The target was a DUF5329 domain-containing protein from Chitinivorax, possibly just one domain of it: MMNKPIMWVALAAAGLIGSAQAALDPDSAHEVEDLLKRMGQSGCTFVHNGDAHTAKEAVAHLRLKLEKAGHRLRTTEDFIDQLASKSNLTGRPYLLRCVGLPEMQSARWLRAELKWMRHRSAAE

The starting binder was a 116-residue nanobody: QVQLVESGGGLVQPGGRLRLSCAASGFTFDIVFMQWYRQSPGTERELVAAIGILGAYKDYGDSVKGRFTISRDNAKTTVYLEMNSLKPEDTATYYCSAFTFTKEYWGRGTQVTVSS

Modelled complex:
């Protein structure tokens, strides 16, 4: 029953997002949501502690971490650095495998995607 | 040496189709975000389409949504713009753009002319 609409996303539409996102800046909350959407749409394989996961499973895992620890975050960089870069238990970096690309750390992709998102926003 | 080379432009009748290609060289494709812009004389350059490095996220200018499709082939280091239902308003020079961490690179452009 992770991330049911009543819990985070649906209650966010009814105002709970504002409550659940009190620690994150509003702009950072939008950026985090956009990053999670782009991750979920990727069709790539994500490797956590040596185990391969679908993009949707990886997003679900990060949303659970955000639910538990998001109150301690302020920025999108905090989300990437503290929740999305490595396992809290093992310290092993999260990895990304996509067809046609070399394997890379997920955090490298997240930071690059964030920079591009901000570049495009500034150009509009 | 970074290079972006557009091709596939030309003259086409209204309602026609074209496929633009942008061949990229001189950098690793895995950290490069690819975009198509266009510009008509006397106007500002406008975004046509953008695609993330993973190839799934895509964004389009409002005037081309539903008619144009961006795609990329990372193994060939190439990005494409499939242009359907072309209109005279689509007449412009089309530029391929690549964004890295710190720099934006531009191709020379390819002309698309939609005319009876």
């Amino acid at each position: 029953m992770m991330n049911k609409p009543i819990m985070w996303v649906a209650l966010a539409a009814a105002g709970l997002i504002g409550s659940a996102q009190a620690a994150l800046d509003p702009d950072s909350a939008h950026e985090v949501e956009d990053l999670l959407k782009r991750m979920g749409q990727s069709g790539c394989t994500f490797v956590h502690n040596g185990d391969a996961h679908t993009a949707k499973e990886a997003v679900a895992h990060l949303r659970l971490k955000l639910e538990k620890a998001g109150h301690r975050l302020r920025t999108t960089e905090d989300f990437i650095d503290q929740l999305a870069s490595k396992s809290n238990l093992t310290g092993r970096p999260y990895l990304l495998r996509c067809v046609g690309l070399p394997e890379m750390q997920s955090a490298r992709w997240l930071r690059a995607e964030l920079k591009w998102m901000r570049h495009r926003s500034a150009a509009e | 040496q970074v290079q972006l080379v557009e091709s596939g432009g030309g003259l086409v009748q209204p309602g026609g189709r074209l496929r633009l290609s942008c061949a990229a060289s001189g950098f690793t494709f895995d950290i490069v975000f690819m975009q198509w812009y266009r510009q008509s004389p006397g106007t500002e350059r406008e975004l046509v389409a953008a695609i993330g490095i993973l190839g799934a996220y895509k964004d389009y200018g409002d005037s081309v949504k539903g008619r144009f499709t961006i795609s990329r082939d990372n193994a060939k280091t190439t990005v494409y713009l499939e242009m359907n239902s072309l209109k005279p308003e689509d007449t412009a020079t089309y530029y391929c753009s690549a964004f890295t961490f710190t720099k934006e690179y531009w191709g020379r452009g390819t002309q698309v002319t939609v005319s009876s």

Every structure and outcome here was computed, and none was measured. Numbering runs sequentially along each chain, without an antibody numbering scheme.

The site was largely helical. Along the target helix carrying Arg108, Trp109, Ala112, Glu113, Lys115, Trp116, His119 and Arg120 lay residues from all three CDRs and framework Leu47. CDR2 also reached a second helix, at target Arg38, Gln41 and Ser42, and a neighbouring patch around Cys44, Leu96 and Cys98.

## Mutant 1: L54T

Leu54, in CDR2, lay against target Ser42, Cys44, Leu96, Cys98 and Trp109. Set against the starting design, L54T gave essentially no change in predicted affinity. Threonine kept Cys44 and hydrogen-bonded to the Ser42 backbone but lost the other contacts, while binder Ile31 picked up target Met104. The gains perhaps offset the lost hydrophobic packing. The starting design remained the running best.

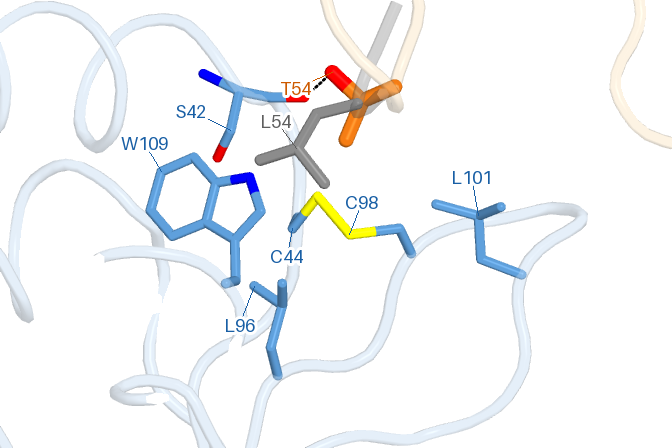
L54T beside target Ser42, Cys44, Leu96, Cys98 and Trp109, with the old side chain gray, the new one orange and target residues blue. The close-ups each come from a single predicted structure, whose polar contacts are dashed; only those that persist from model to model count as bonds in the text.

## Mutant 2: F101E

Phe101, in CDR3, rested on target Ala112 and Lys115. The model had F101E strengthening the interface, and it became the running best. Glutamate formed a salt bridge with target Arg108 and a backbone hydrogen bond to Lys115, and binder Glu104 came against target His119. An acid probably suited these basic surroundings better than an aromatic ring.

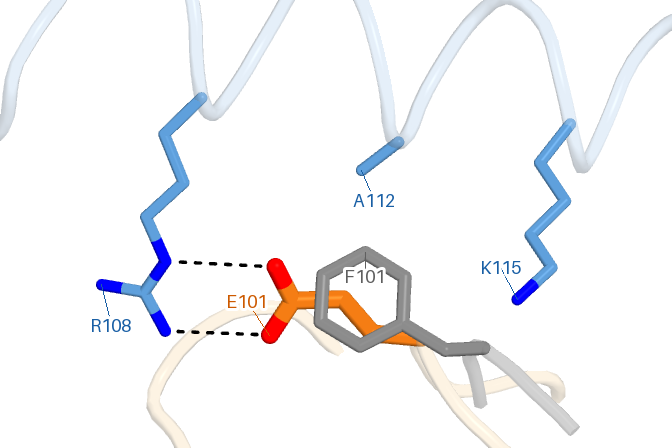
F101E with target Arg108, Ala112 and Lys115.

## Mutant 3: I31L, F33W, I53P, F99L

In CDR1, Ile31 touched target Met104, Arg108 and Ala112, and Phe33 touched Ala112, Glu113 and Trp116. CDR2's Ile53 met target Trp109, and CDR3's Phe99 met Lys115, Trp116 and His119. With all four mutations, the nanobody was predicted to bind better, and this became the running best.

Trp33 stayed on target Trp116 and hydrogen-bonded to Glu113, which phenylalanine cannot do. Pro53 and Leu99 kept their predecessors' partners, Leu31 lost Ala112, and binder Leu47 gained Trp116 and Arg120. The new hydrogen bond was a plausible contributor, but no single mutation could take the credit.

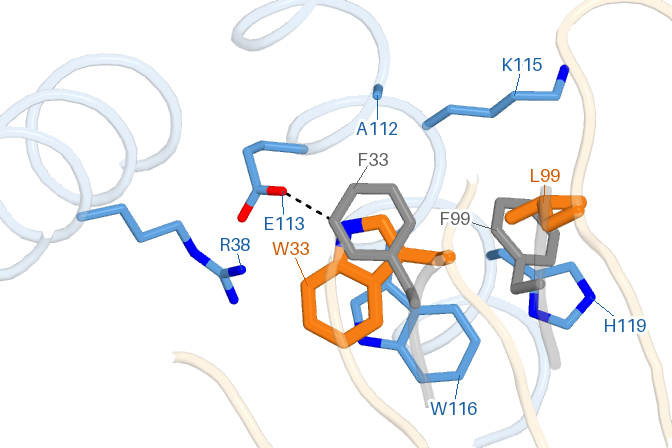
F33W and F99L with target Glu113, Lys115, Trp116 and His119.

## Mutant 4: W33P

Binder Trp33 lay against target Glu113 and Trp116, hydrogen-bonding to the former. W33P looked like a long step backward in the prediction and was dropped. Proline still touched Trp116 but lost Glu113, and the binder's Leu47 and Pro53 came off target Trp116 and Trp109, respectively. A small ring without a hydrogen-bond donor presumably could not replace the indole.

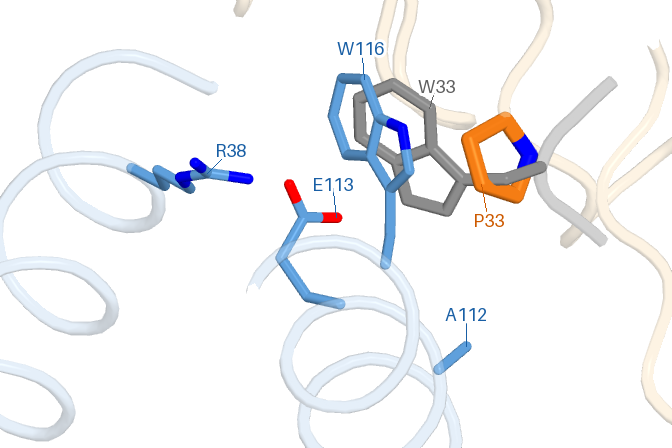
W33P with target Arg38, Ala112, Glu113 and Trp116.

## Mutant 5: L99R

Binder Leu99 sat against target Lys115, Trp116 and His119. L99R brought a large loss in computed affinity and was discarded. Arginine hydrogen-bonded to His119 and kept Trp116, but Lys115 was lost, as was binder Glu104's hydrogen bond to His119. A positive charge beside Lys115 was probably a poor exchange for leucine's nonpolar surface.

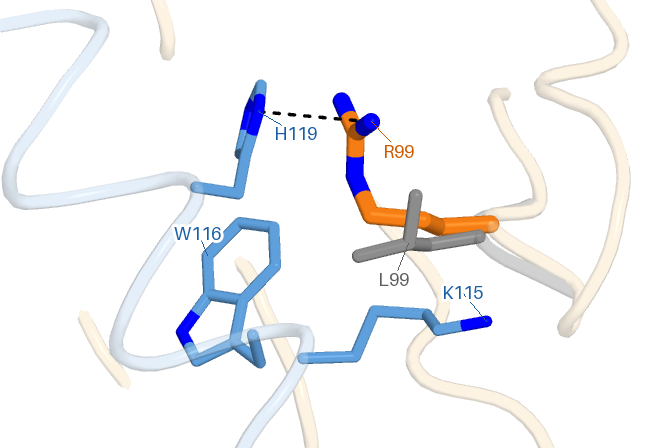
L99R with target Lys115, Trp116 and His119.

## Mutant 6: Y57Q, L99H

Tyr57, in CDR2, lay along target Arg38, Gln41 and Ser42, hydrogen-bonding to the backbone of Arg38 and Ser42. Binder Leu99 covered target Lys115, Trp116 and His119. The model had the pair weakening the interface severely, so neither was kept. Gln57 only grazed target Arg38 and Glu113, without those hydrogen bonds, and His99 lost Lys115. Either change could have been costly.

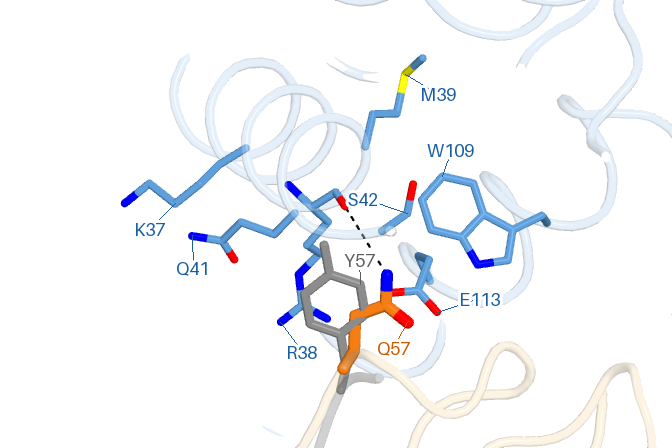
Y57Q with target Arg38, Gln41, Ser42 and Glu113.

## Mutant 7: Q35E

Gln35, at the end of CDR1, touched target Trp116. The Q35E variant was expected to bind much worse and was set aside. Glutamate kept Trp116 and added a hydrogen bond to target His119, but binder Leu47 and Pro53 lost their contacts with target Trp116 and Trp109. The shape had hardly changed, so the likely cost was burying a charge without a compensating salt bridge.

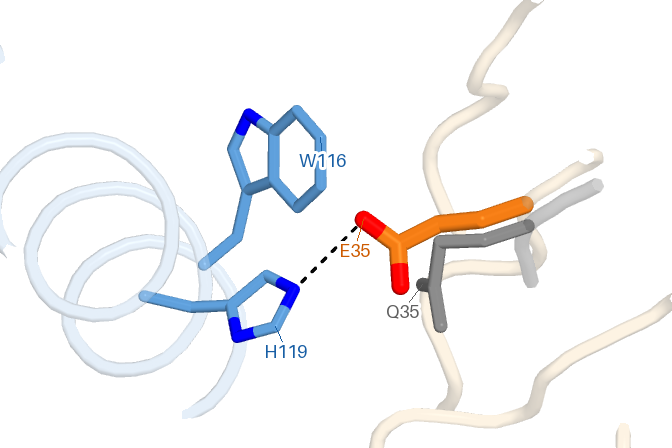
Q35E with target Trp116 and His119.

## Mutant 8: A50S

Ala50, in CDR2, also touched target Trp116. A50S looked like a step backward in the calculation, and alanine stayed. Serine held the same contact, but the salt bridge from binder Asp59 to target Arg120 disappeared. A hydroxyl may have been unwelcome against the indole, though the contacts did not explain why the bridge broke.

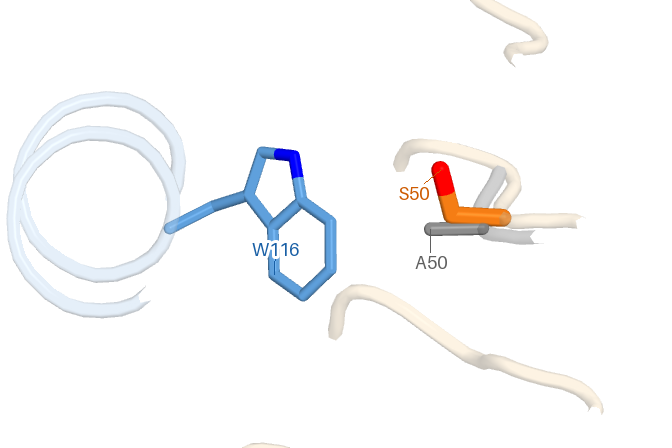
A50S with target Trp116.

## Mutant 9: W33Y

Binder Trp33 met target Glu113 and Trp116, with a hydrogen bond to Glu113. W33Y showed a large drop in predicted affinity and was not retained. Tyrosine preserved all of this and even added a hydrogen bond to target Arg38. Around it, however, binder Leu47, Pro53 and Leu54 lost target Trp116, Trp109 and Met104, respectively, while other contacts formed. Taken with W33P, this suggested that the indole's shape helped seat its neighbours, beyond supplying a donor.

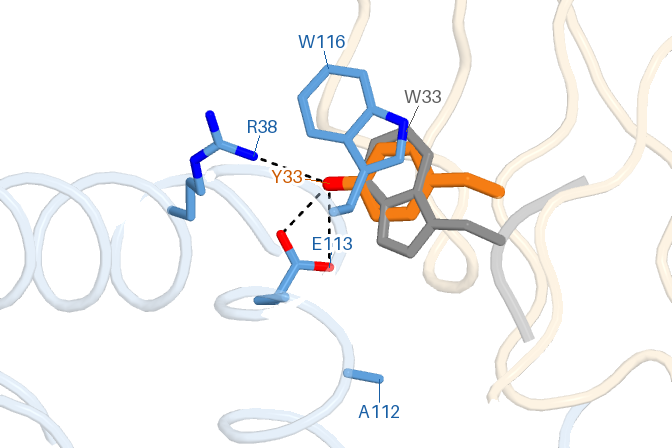
W33Y with target Arg38, Ala112, Glu113 and Trp116.

## Mutant 10: L31P, Q35H, Y57I, E104T

Binder Leu31 touched target Met104 and Arg108, Gln35 touched Trp116, and Tyr57 bonded to the backbone of Arg38 and Ser42. Glu104, in CDR3, hydrogen-bonded to target His119. According to the model, these four mutations weakened the interface drastically, and none was carried forward. No reliable binding arrangement emerged, so there were no new contacts to read and no way to apportion the loss.

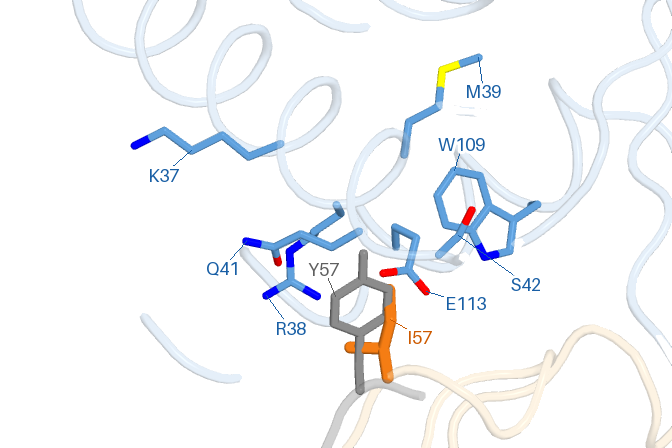
Y57I with target Arg38, Gln41, Ser42 and Trp109.

## Mutant 11: A56I

Ala56, in CDR2, had no consistent contact with the target. The A56I variant was predicted to bind better and became the running best. Isoleucine reached target Ser42, and binder Asp59 gained a hydrogen bond to target Trp116. The larger side chain probably filled unused space and may have steadied the loop.

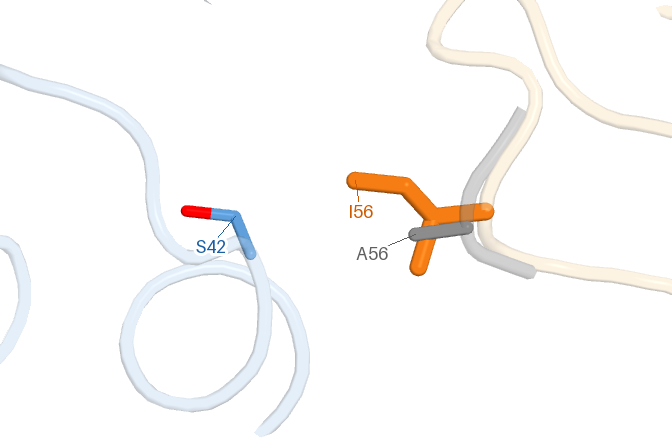
A56I with target Ser42.

## Mutant 12: L31K, P53M, Y57R, L99R

Binder Leu31 lay on target Met104 and Arg108, Pro53 on Trp109, Tyr57 along the Arg38 helix, and Leu99 on Lys115, Trp116 and His119. In the prediction this mutant was a major setback, and it was dropped.

The nanobody moved on the target. Arg57 formed a salt bridge with target Glu113 but sat near the like-charged Arg38, Met53 met Ala112 and Lys115, Lys31 just brushed Lys115, and Arg99 kept only His119. Binder Trp33 left Glu113 and Trp116 for His119. Three added positive charges probably suited this basic surface badly, although only L99R had been tested alone.

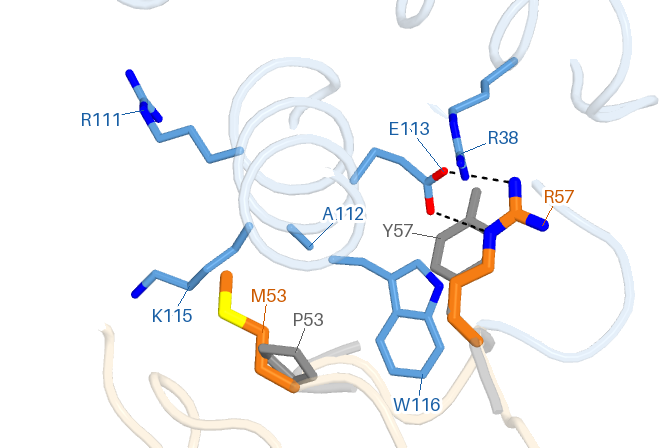
Y57R and P53M with target Arg38, Ala112, Glu113, Lys115 and Trp116, the old binder superposed on the new pose.

## Mutant 13: G55F

Gly55, in CDR2, made no persistent target contact. G55F lowered the computed affinity, so glycine stayed. Phenylalanine reached target Leu101, but binder Leu54 lost that same residue and Tyr57 lost target Gln41. The ring may have displaced its neighbour, or the loop may have needed glycine's backbone freedom.

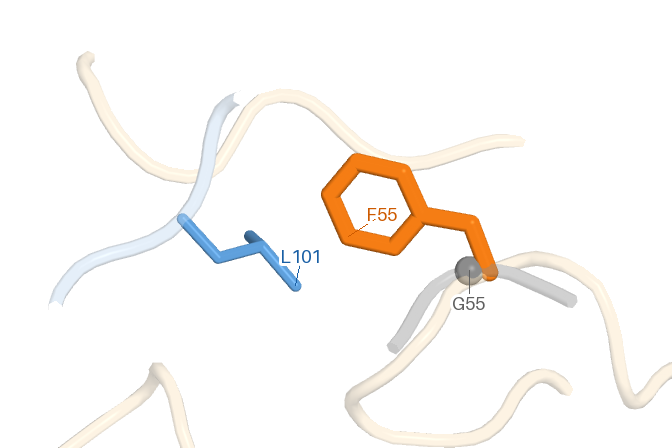
G55F with target Leu101.

## Mutant 14: L99T

Binder Leu99 spanned target Lys115, Trp116 and His119. The model had L99T weakening the interface, and it was not kept. Threonine retained only Lys115, apparently too short and polar to cover the two rings beyond it.

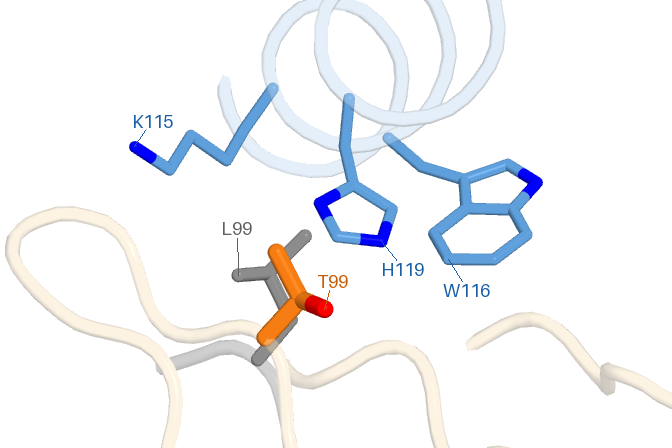
L99T with target Lys115, Trp116 and His119.

## Mutant 15: L54F, Y57W, L99T, E101D

Binder Leu54 now nestled among target Leu96, Cys98, Leu101, Met104 and Trp109, and Tyr57 held the backbone of Arg38 and Ser42. Binder Leu99 covered target Lys115, Trp116 and His119, and Glu101 made a backbone hydrogen bond to Lys115. The combination was expected to bind far worse and was discarded. The model could not place it with confidence. L99T had been unfavourable alone, and two larger rings might have crowded CDR2, but the individual effects were unresolved.

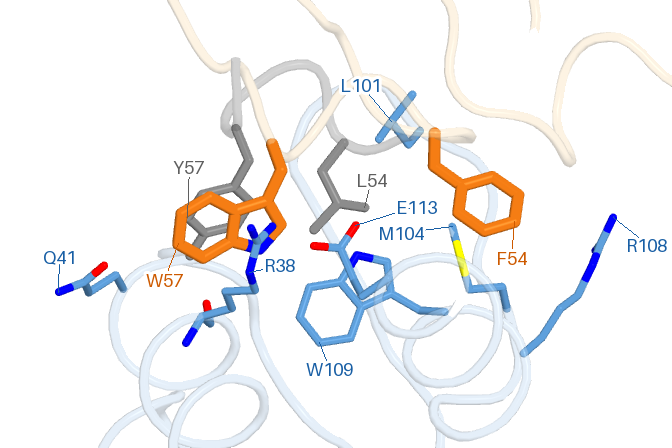
Y57W and L54F with target Arg38, Gln41, Leu101, Met104 and Trp109.

## Mutant 16: V32A, T102E

Neither Val32 in CDR1 nor Thr102 in CDR3 touched the target consistently. Together, V32A and T102E looked like an improvement in predicted binding, giving a new running best. Ala32 still made no regular contact, Glu102 only grazed target Lys115, and binder Thr100 gained a backbone hydrogen bond to that lysine. Extra negative charge near Lys115 or a subtle change in loop shape might have helped, but these sparse contacts could not separate the two mutations.

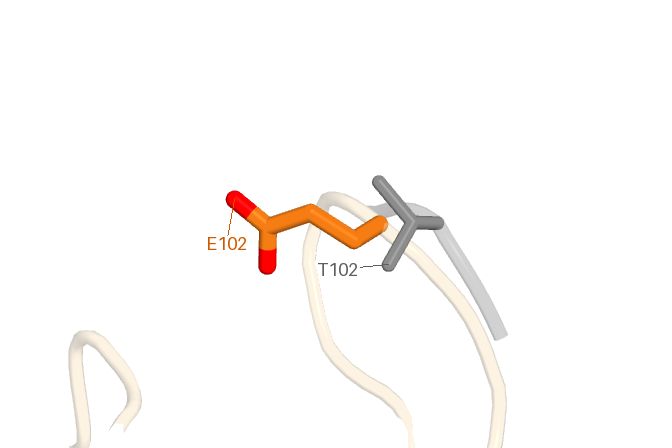
T102E, with no target residue near enough to be drawn.

## Mutant 17: L99V

Binder Leu99 still lay against target Lys115, Trp116 and His119. L99V gave a loss in predicted affinity, and leucine stayed. Valine touched all three, but binder Leu47 and Asp59 lost their packing contact and hydrogen bond with target Trp116, and Leu54 lost target Met104. As with threonine, a shorter, β-branched side chain probably fitted less well, even when nonpolar.

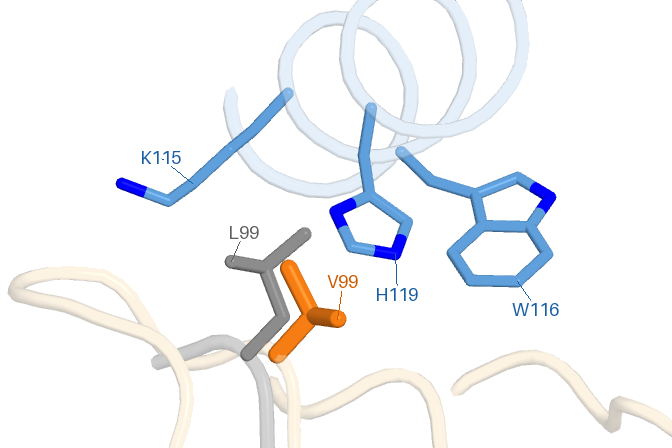
L99V with target Lys115, Trp116 and His119.

## The final design and what the target wants

The overall best was mutant 16, carrying I31L, V32A, F33W, I53P, A56I, F99L, F101E and T102E: QVQLVESGGGLVQPGGRLRLSCAASGFTFDLAWMQWYRQSPGTERELVAAIGPLGIYKDYGDSVKGRFTISRDNAKTTVYLEMNSLKPEDTATYYCSALTEEKEYWGRGTQVTVSS

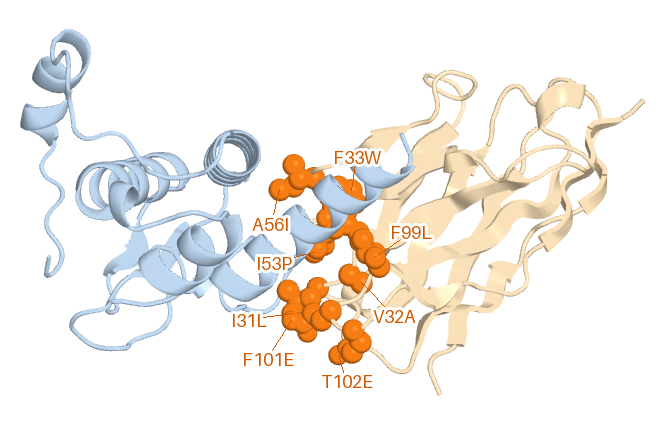
The final complex, with the target pale blue, the binder pale orange and side chains that differ from the start as orange spheres.

Its modelled interface was confident, and it was predicted to bind far better than the start.

The predictions favoured a snug, mostly uncharged shell around target Trp116, built from binder Trp33, Gln35, Leu47, Ala50 and Leu99. Position 33 did best with an indole that also bonded to target Glu113, and position 99 with leucine's nonpolar reach. In CDR2 they favoured glycine at 55 and isoleucine at 56, against target Ser42. Binder Tyr57 held the backbone of the Arg38 helix and Pro53 covered target Trp109, though neither was tested alone. Leu54 filled the adjoining hydrophobic patch, but threonine had done about as well in the starting design.

Acids were favoured facing the target's basic residues, with binder Glu101 at Arg108 and Asp59 at Arg120, and possibly Glu102 near Lys115. The predictions argued against an acid at 35, a hydroxyl at 50, a bulky ring at 55, and a shorter or positively charged side chain at 99. Above all, they did not favour a new hydrogen bond that came at the expense of the packing around target Trp116 and Trp109.